# A nanobody against an IS110-like transposase domain

A surface that mixes exposed aromatic rings with charged and polar groups poses a double problem: a binder must cover the greasy patches without stranding their polar neighbors away from water. The site considered here, on a transposase IS110-like N-terminal domain-containing protein from Pseudomonadota, spreads such a mixture across helices, strands and loops. All structures and binding effects described are computed, not measured.

Target sequence: MIDITNNSKNLTLVAIDIAKKSHDALIQFANGHSVQMKIENSLQGYQRLWVECCKHPSVVRIGFEPTADYHRNVAYWFQQQGAQCHLVSSLSCARAREMLYQTWDKNDRKDTSVIMYLLNQGISRPFFDPLVHQTGLPRLC

Starting nanobody: EVQLVESGGGLVQAGESLRLSCAASGSILSAFLLGWYRQPPGKQREGVAAILLDGSLKYAESVKGRFAISKANAKNTVYLQMNSLRPEDTAVYYCKVIKGGRTYWGQGTQVTVSS

Backbone model:
Amino acid sequence: MIDITNNSKNLTLVAIDIAKKSHDALIQFANGHSVQMKIENSLQGYQRLWVECCKHPSVVRIGFEPTADYHRNVAYWFQQQGAQCHLVSSLSCARAREMLYQTWDKNDRKDTSVIMYLLNQGISRPFFDPLVHQTGLPRLC
Amino acid sequence: EVQLVESGGGLVQAGESLRLSCAASGSILSAFLLGWYRQPPGKQREGVAAILLDGSLKYAESVKGRFAISKANAKNTVYLQMNSLRPEDTAVYYCKVIKGGRTYWGQGTQVTVSS
């Protein structure tokens, strides 16, 4: 049976649009509330995002598009905190963007909504940084 | 399941304003897209305005500066304020919600703008 919603208890989804100097993040808590924030590509920025995610006890799943090596620092840090990291393919993002926006002009900001949509649909795959040794269940934050 | 009911359509003179409402039977919190679409007579349905999950707003070029989309989460309602209406805005206006991987449409409300 395929779960097509993000209504699972105790799961917080985070869509991150990874860039070189900063990242746009969209957090969707299990209760349906969401928070958007921009973080610097720095330890302090990662900590700010994690603090926000942990306002509600949950398993945290973070999704991003693979972007050369830029996503590795983010994935490494958050996996050490116990988050599940997931990749969404560029093809899936392109298809979702077409479905969501059709022919509308998109001039403003990076589209974490596309990544979040794919996370909610389960259209993603787990990403494991080989330098992070993880065993057992994901930790609640 | 989410059911959507539009209201606020009608016949108006060019230059006047209308406000459309879309009442949802369930929460619009966490919706990936809350939007208004329209189908002019004899034409395909086209996008008018949308609110995305990240809070960003989208507008068709033909309505920028004249239309404003908004929502009230507590009332589970999406609004479209339509100012400076023109005869070419005549259409059936539909509310659309994408939530939980599903797309929901309302029944539509007729807007007719006479010259």
């Amino acid at each position: 049976m395929i779960d097509i919603t993000n209504n699972s208890k105790n799961l917080t989804l985070v869509a991150i649009d990874i860039a070189k100097k900063s990242h746009d993040a969209l957090i969707q808590f299990a209760n349906g509330h969401s928070v958007q924030m921009k973080i610097e590509n720095s330890l302090q920025g990662y900590q700010r995002l994690w603090v926000e995610c942990c306002k509600h006890p949950s398993v945290v799943r973070i999704g991003f598009e693979p972007t050369a090596d830029y996503h590795r620092n983010v994935a490494y840090w958050f996996q050490q905190q116990g988050a599940q990291c997931h990749l969404v393919s560029s093809l899936s993002c392109a298809r979702a963007r077409e479905m969501l926006y059709q022919t509308w002009d998109k001039n403003d900001r990076k589209d974490t909504s596309v990544i979040m949509y794919l996370l909610n649909q389960g259209i993603s795959r787990p990403f494991f940084d080989p330098l992070v040794h993880q065993t057992g269940l994901p930790r609640l934050c | 399941e989410v059911q959507l009911v539009e209201s606020g359509g009608g016949l108006v003179q060019a230059g006047e304003s209308l406000r459309l409402s879309c009442a949802a039977s369930g929460s619009i919190l966490s919706a990936f897209l809350l939007g208004w679409y329209r189908q002019p007579p004899g034409k395909q349905r086209e996008g008018v305005a949308a609110i995305l999950l990240d809070g960003s707003l989208k507008y068709a070029e033909s309505v920028k500066g004249r239309f404003a989309i908004s929502k009230a989460n507590a009332k589970n309602t999406v609004y479209l304020q339509m100012n400076s209406l023109r005869p070419e805005d005549t259409a059936v206006y539909y509310c659309k919600v994408i939530k939980g991987g599903r797309t929901y449409w309302g029944q539509g409300t007729q807007v007719t703008v006479s010259s």

Numbering runs sequentially along each chain, not by an antibody scheme, and swaps always belong to the binder.

Initially, the binder's CDR1 loop sets Leu29 and Ser30 against the target strand around Gly32, and Phe32 against the helix bearing Met116 and Tyr117. In CDR2, Leu52 meets target Tyr101, while Leu53 and Asp54 meet target Leu26. Binder Tyr37, Ala50 and Lys58 gather around the target's loop residue Trp104.

## CDR2 and the target's aromatic rings

The first candidate, L52F, is predicted to boost binding. Leucine touches only target Tyr101, whereas phenylalanine also reaches Trp104, which gains a hydrogen bond from binder Tyr37. The broad, flat ring probably bridges the two aromatics better than a branched chain does. This candidate becomes the running best.

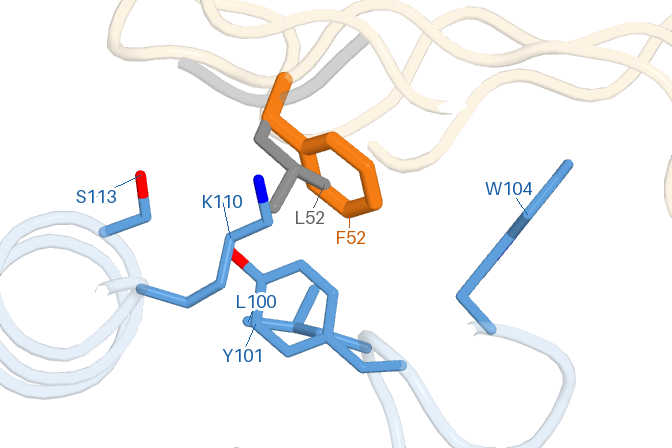
L52F beside target Tyr101 and Trp104, with the old side chain gray, the new one orange and target residues blue. These views use one predicted model apiece and draw its polar contacts as dashes; only those that persist from model to model count as bonds in the text.

## The rim at CDR1 and CDR3

With S30R, the nanobody is less likely to bind, by the model. Serine only grazes target Gln28 and Gly32, and the arginine variant cannot be placed reliably. A long, charged chain may be hard to accommodate beside this strand.

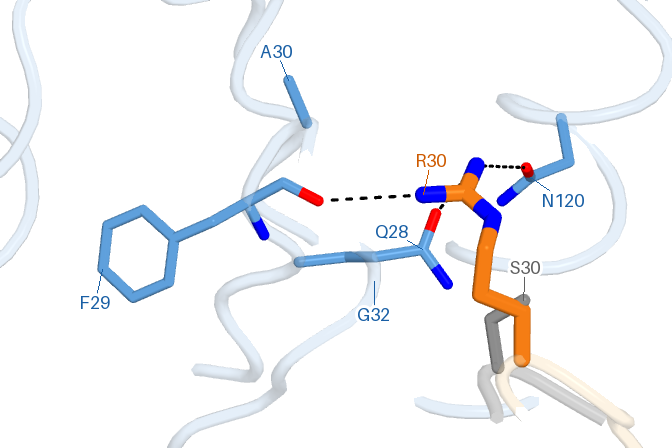
S30R near target Gln28 and Gly32.

T103D, in CDR3, is predicted to diminish binding. Neither threonine nor aspartate keeps a steady hold on the target. Elsewhere, binder Asp54 loses its packing with target Leu26, but no local contact explains why.

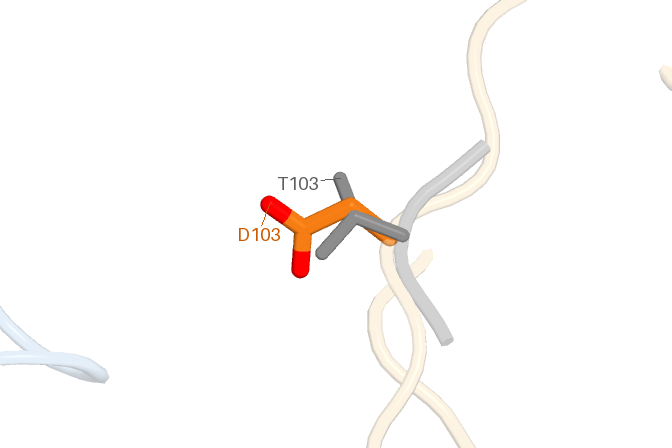
T103D, with no target residue close enough to be drawn.

## Across the helix, strands and Trp104 loop

Combining F32N, D54L and K58Y makes binding far less likely, by the model, and leaves no dependable pose. In the running best, Phe32 lies on target Met116, Tyr117 and Asn120, Asp54 touches target Leu26, and Lys58 rests on target Trp104 while forming a salt bridge with Asp108. Losing a nonpolar ring or a charge pair could each be costly, but the effects cannot be separated.

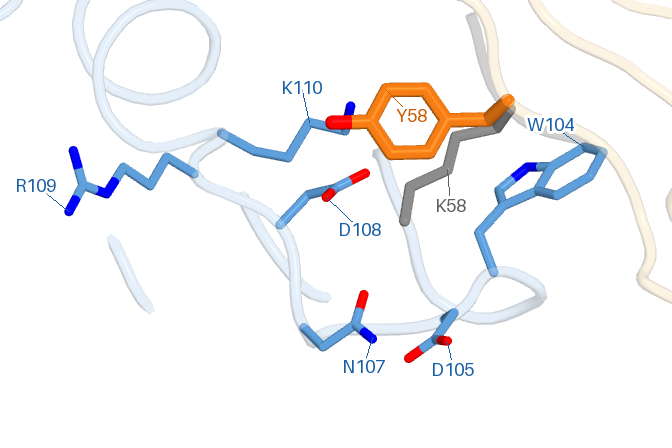
K58Y near target Trp104 and Asp108, with the variant laid onto the earlier design's pose.

The CDR3 swap G100H diminishes predicted binding. Glycine skims target Gln121, and histidine merely skims Asn120 as well. The ring gains little contact, perhaps at the expense of glycine's backbone freedom.

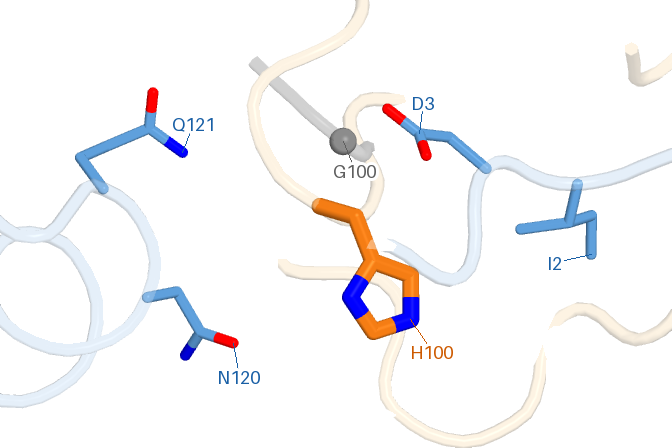
G100H near target Asn120 and Gln121.

A candidate carrying F32Y, A50F and F52Y is less likely to bind, by the model. Tyr32 adds packing with target Leu100 and a hydrogen bond to Asn120, and binder Ser30 bonds to the backbone of target Gly32. However, although Phe50 touches target Trp104 as alanine did, binder Tyr52 and Tyr37 both lose hold of that ring. The losses around the tryptophan plausibly outweigh the new polar contacts.

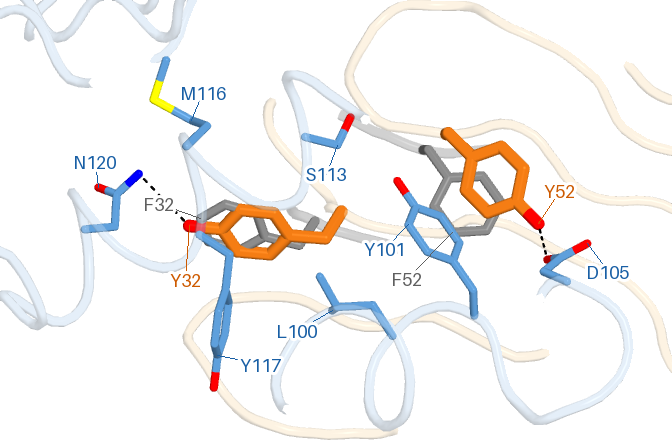
F32Y and F52Y among target Leu100, Tyr101, Met116, Tyr117 and Asn120.

Together, D54T and K58W are predicted to diminish binding sharply. They replace the aspartate beside target Leu26 and the lysine serving target Trp104 and Asp108, and no trustworthy arrangement emerges. Lysine offers both a hydrocarbon stem and a positive tip, a combination that tryptophan cannot supply, though either swap could be responsible.

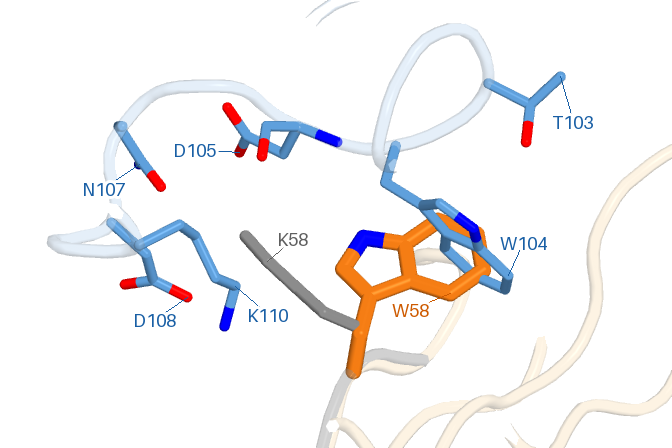
K58W near target Trp104 and Asp108, with the variant superimposed on the earlier design's pose.

## Nonpolar contacts of the three binding loops

Pairing L29Y with F52M lowers the modelled likelihood of binding. Leu29 had covered target Gly32 and His33, and Phe52 had spanned target Tyr101 and Trp104; where their replacements sit is uncertain. Flexible methionine may substitute poorly for a rigid ring, but the bulkier tyrosine could also contribute.

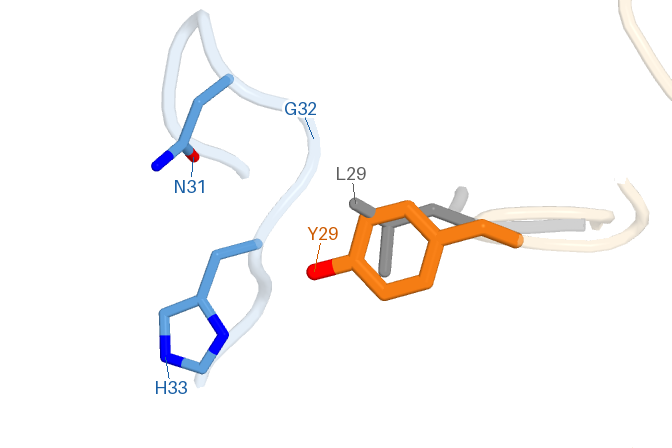
L29Y beside target Asn31, Gly32 and His33.

F52L with G100L is far less likely to bind, by the model, and yields no settled pose. The first swap gives up the ring that reached target Trp104, undoing the earlier gain. The second adds bulk where glycine brushed target Gln121, possibly compounding the loss.

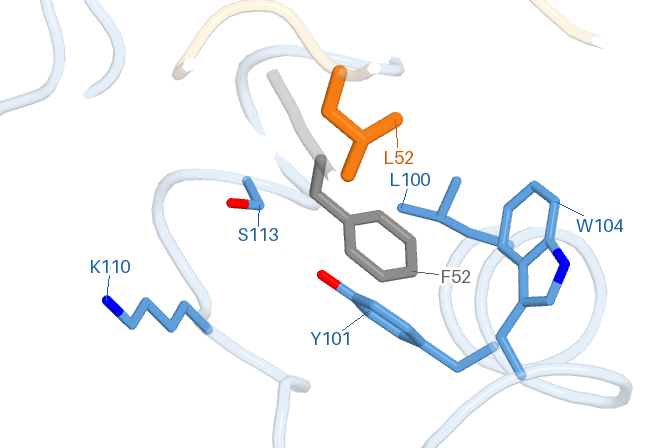
F52L near target Leu100, Tyr101 and Trp104.

Predicted binding falls steeply with L29N and L53Q. Leu29 had packed against target Gly32 and His33, and Leu53 against target Leu26 and Met116. The variant cannot be positioned with confidence, but its amides would be costlier to strip of water than the leucines they replace.

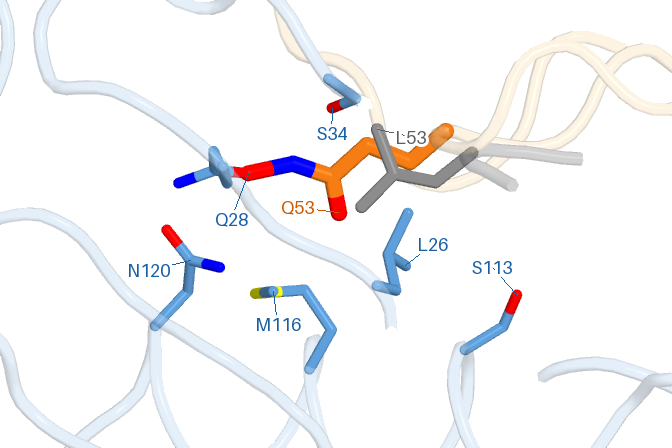
L53Q near target Leu26, Gln28, Ser34 and Met116.

The combination of S30H, I98F and G101T is predicted to diminish binding greatly. All three enlarge a residue: Ser30 at the edge of target Gln28 and Gly32, Ile98 against target Leu100, and Gly101 just touching target Tyr117 and Gln121. Crowding is a reasonable guess, though there is no reliable structure to confirm it.

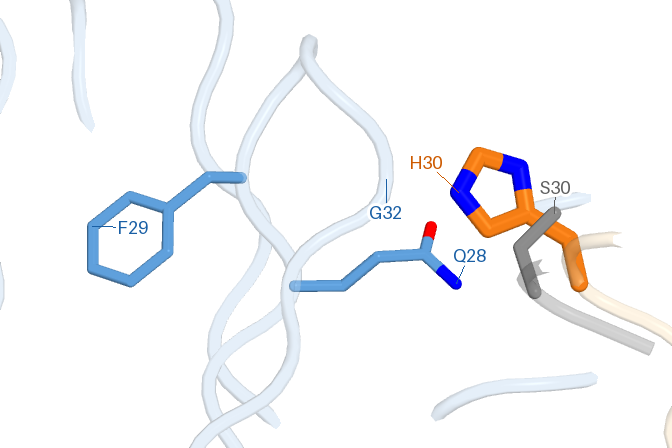
S30H beside target Gln28, Phe29 and Gly32.

A50Q alone leaves the nanobody less likely to bind, by the model. Alanine's methyl group lies against target Trp104, while glutamine's placement is unresolved. A small side chain seems to suit this spot, which also fits the earlier candidate containing A50F.

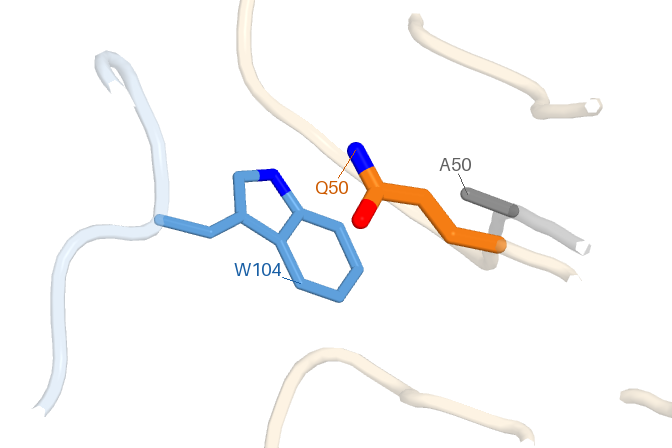
A50Q next to target Trp104.

## The Met116 helix and the Leu26 strand

F32L, R102K and T103D together are predicted to boost binding. Leu32 keeps phenylalanine's contacts with target Met116 and Tyr117 but trades polar Asn120 for nonpolar Leu100. Binder positions 102 and 103 have no lasting target contact before or after.

The neighbors rearrange as well. The backbone of binder Ser30 bonds to target Gln28, binder Leu53 moves from target Met116 to Ser34, and binder Ile98 moves from target Leu100 to Tyr117. Binder Tyr37 loses its hydrogen bond to target Trp104. The smaller leucine may let the loops settle differently, but no swap can be credited alone. All three enter the running best, including T103D, which was unfavorable by itself.

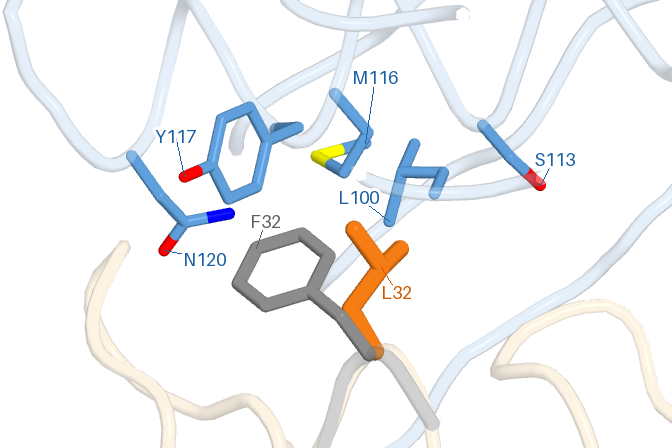
F32L among target Leu100, Met116, Tyr117 and Asn120.

With L32Y and D54F, binding becomes much less likely, by the model. Rings replace the leucine on target Leu100, Met116 and Tyr117 and the aspartate on target Leu26, and the complex has no convincing geometry. Added bulk or the lost negative charge may be to blame.

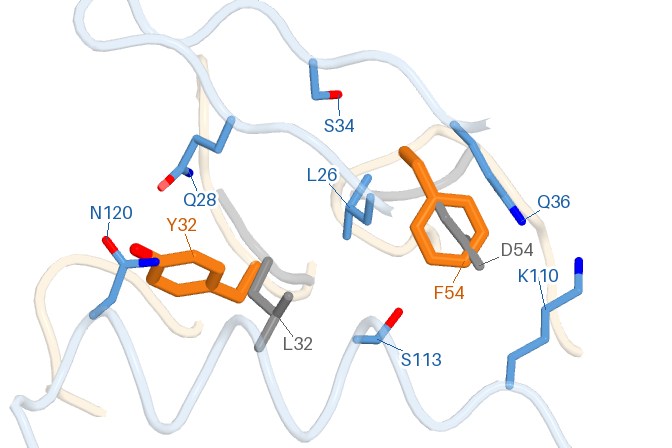
L32Y and D54F with target Leu26, Lys110, Ser113 and Asn120.

L34V plus D54E boosts predicted binding. Binder position 34 makes no steady target contact in either form, while Glu54 keeps aspartate's packing with target Leu26 and extends to Lys110. Binder Lys58 gains a hydrogen bond to the backbone of target Asn107, and framework Lys64 gains a salt bridge with target Asp105. Glutamate's extra methylene plausibly helps it reach the oppositely charged lysine, although valine may act indirectly. Both swaps join the running best.

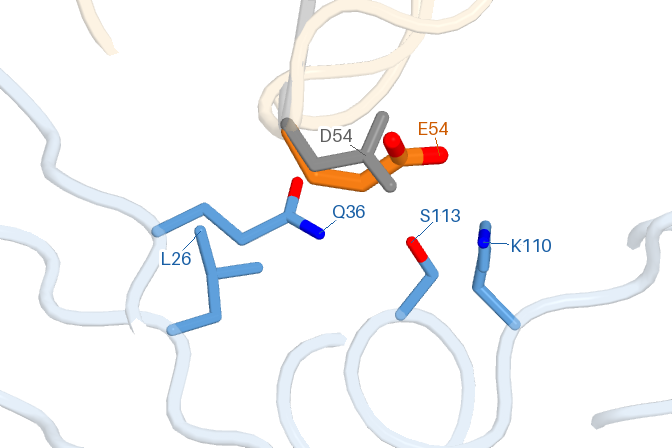
D54E near target Leu26 and Lys110.

## The strand face around Gln28 and Ser34

A candidate with L29Q, L53Y and K58W is far less likely to bind, by the model, and its pose is uncertain. In the running best, Leu29 covers target Gly32 and His33, and Leu53 covers target Gln28 and Ser34. Lys58 lies along target Tyr101 and Trp104 and donates hydrogen bonds to the backbone of Asn107 and Asp108. Tryptophan seems ill suited to that dual role, but its share of the loss is unknown.

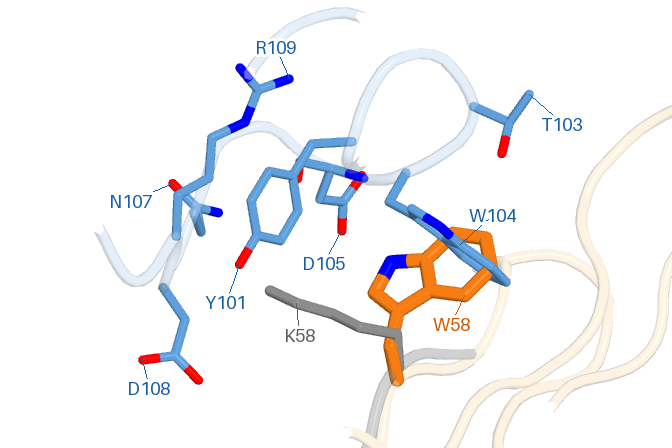
K58W near target Tyr101, Trp104, Asn107 and Asp108, with the variant laid onto the earlier design's pose.

On its own, L53Y is predicted to diminish binding severely. Leucine fits against target Gln28 and Ser34, whereas the tyrosine variant finds no reliable placement, perhaps because the longer, rigid ring lacks room. This swap could therefore account for the preceding result without help from its companions.

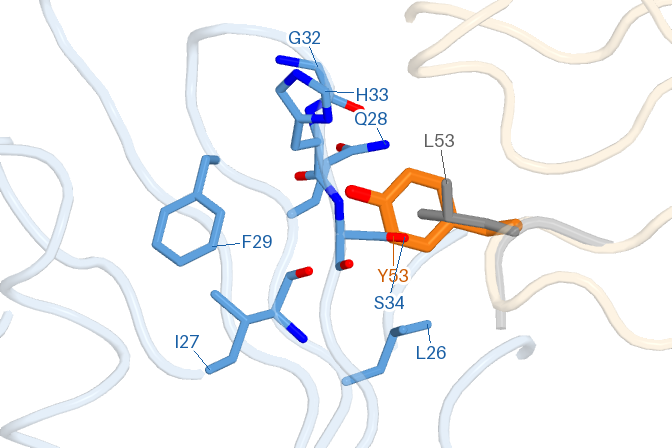
L53Y near target Leu26, Gln28 and Ser34, with the variant overlaid on the earlier design's pose.

## The whole interface

The best design overall carries F32L, L34V, L52F, D54E, R102K and T103D. By the model, it is far more likely to bind than the starting nanobody, and its interface is predicted with moderate confidence.

Final sequence: EVQLVESGGGLVQAGESLRLSCAASGSILSALLVGWYRQPPGKQREGVAAIFLEGSLKYAESVKGRFAISKANAKNTVYLQMNSLRPEDTAVYYCKVIKGGKDYWGQGTQVTVSS

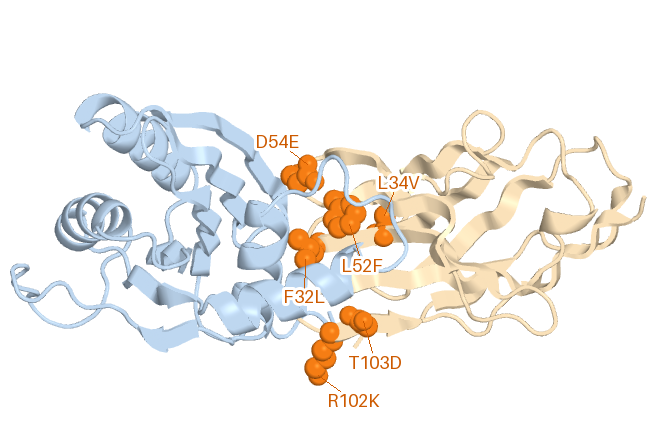
The final complex, with the target pale blue, the binder pale orange and side chains that differ from the start as orange spheres.

The predictions favor a binder that surrounds the target's aromatic rings. Phenylalanine at binder position 52 is the only gain traced to a single swap, and in the final complex it lies on target Leu100 and Tyr101. Target Trp104 is then covered by binder Tyr37, a small Ala50 and the stem of Lys58. Along the target's strands and Met116 helix, the preference is for leucines at binder positions 29, 32 and 53, with Ile98 against target Tyr117.

Around this core, the predictions favor long, charged side chains: Glu54 beside target Lys110, Lys58 bonding to the target's loop backbone, and Lys64 paired with target Asp105. They disfavor enlarging binder Ser30, Ala50 or Gly100, and especially placing tyrosine at position 53. On the weaker evidence of combined swaps, they also argue against aromatic replacements for Lys58, uncharged residues at position 54, and amides in place of the interface leucines.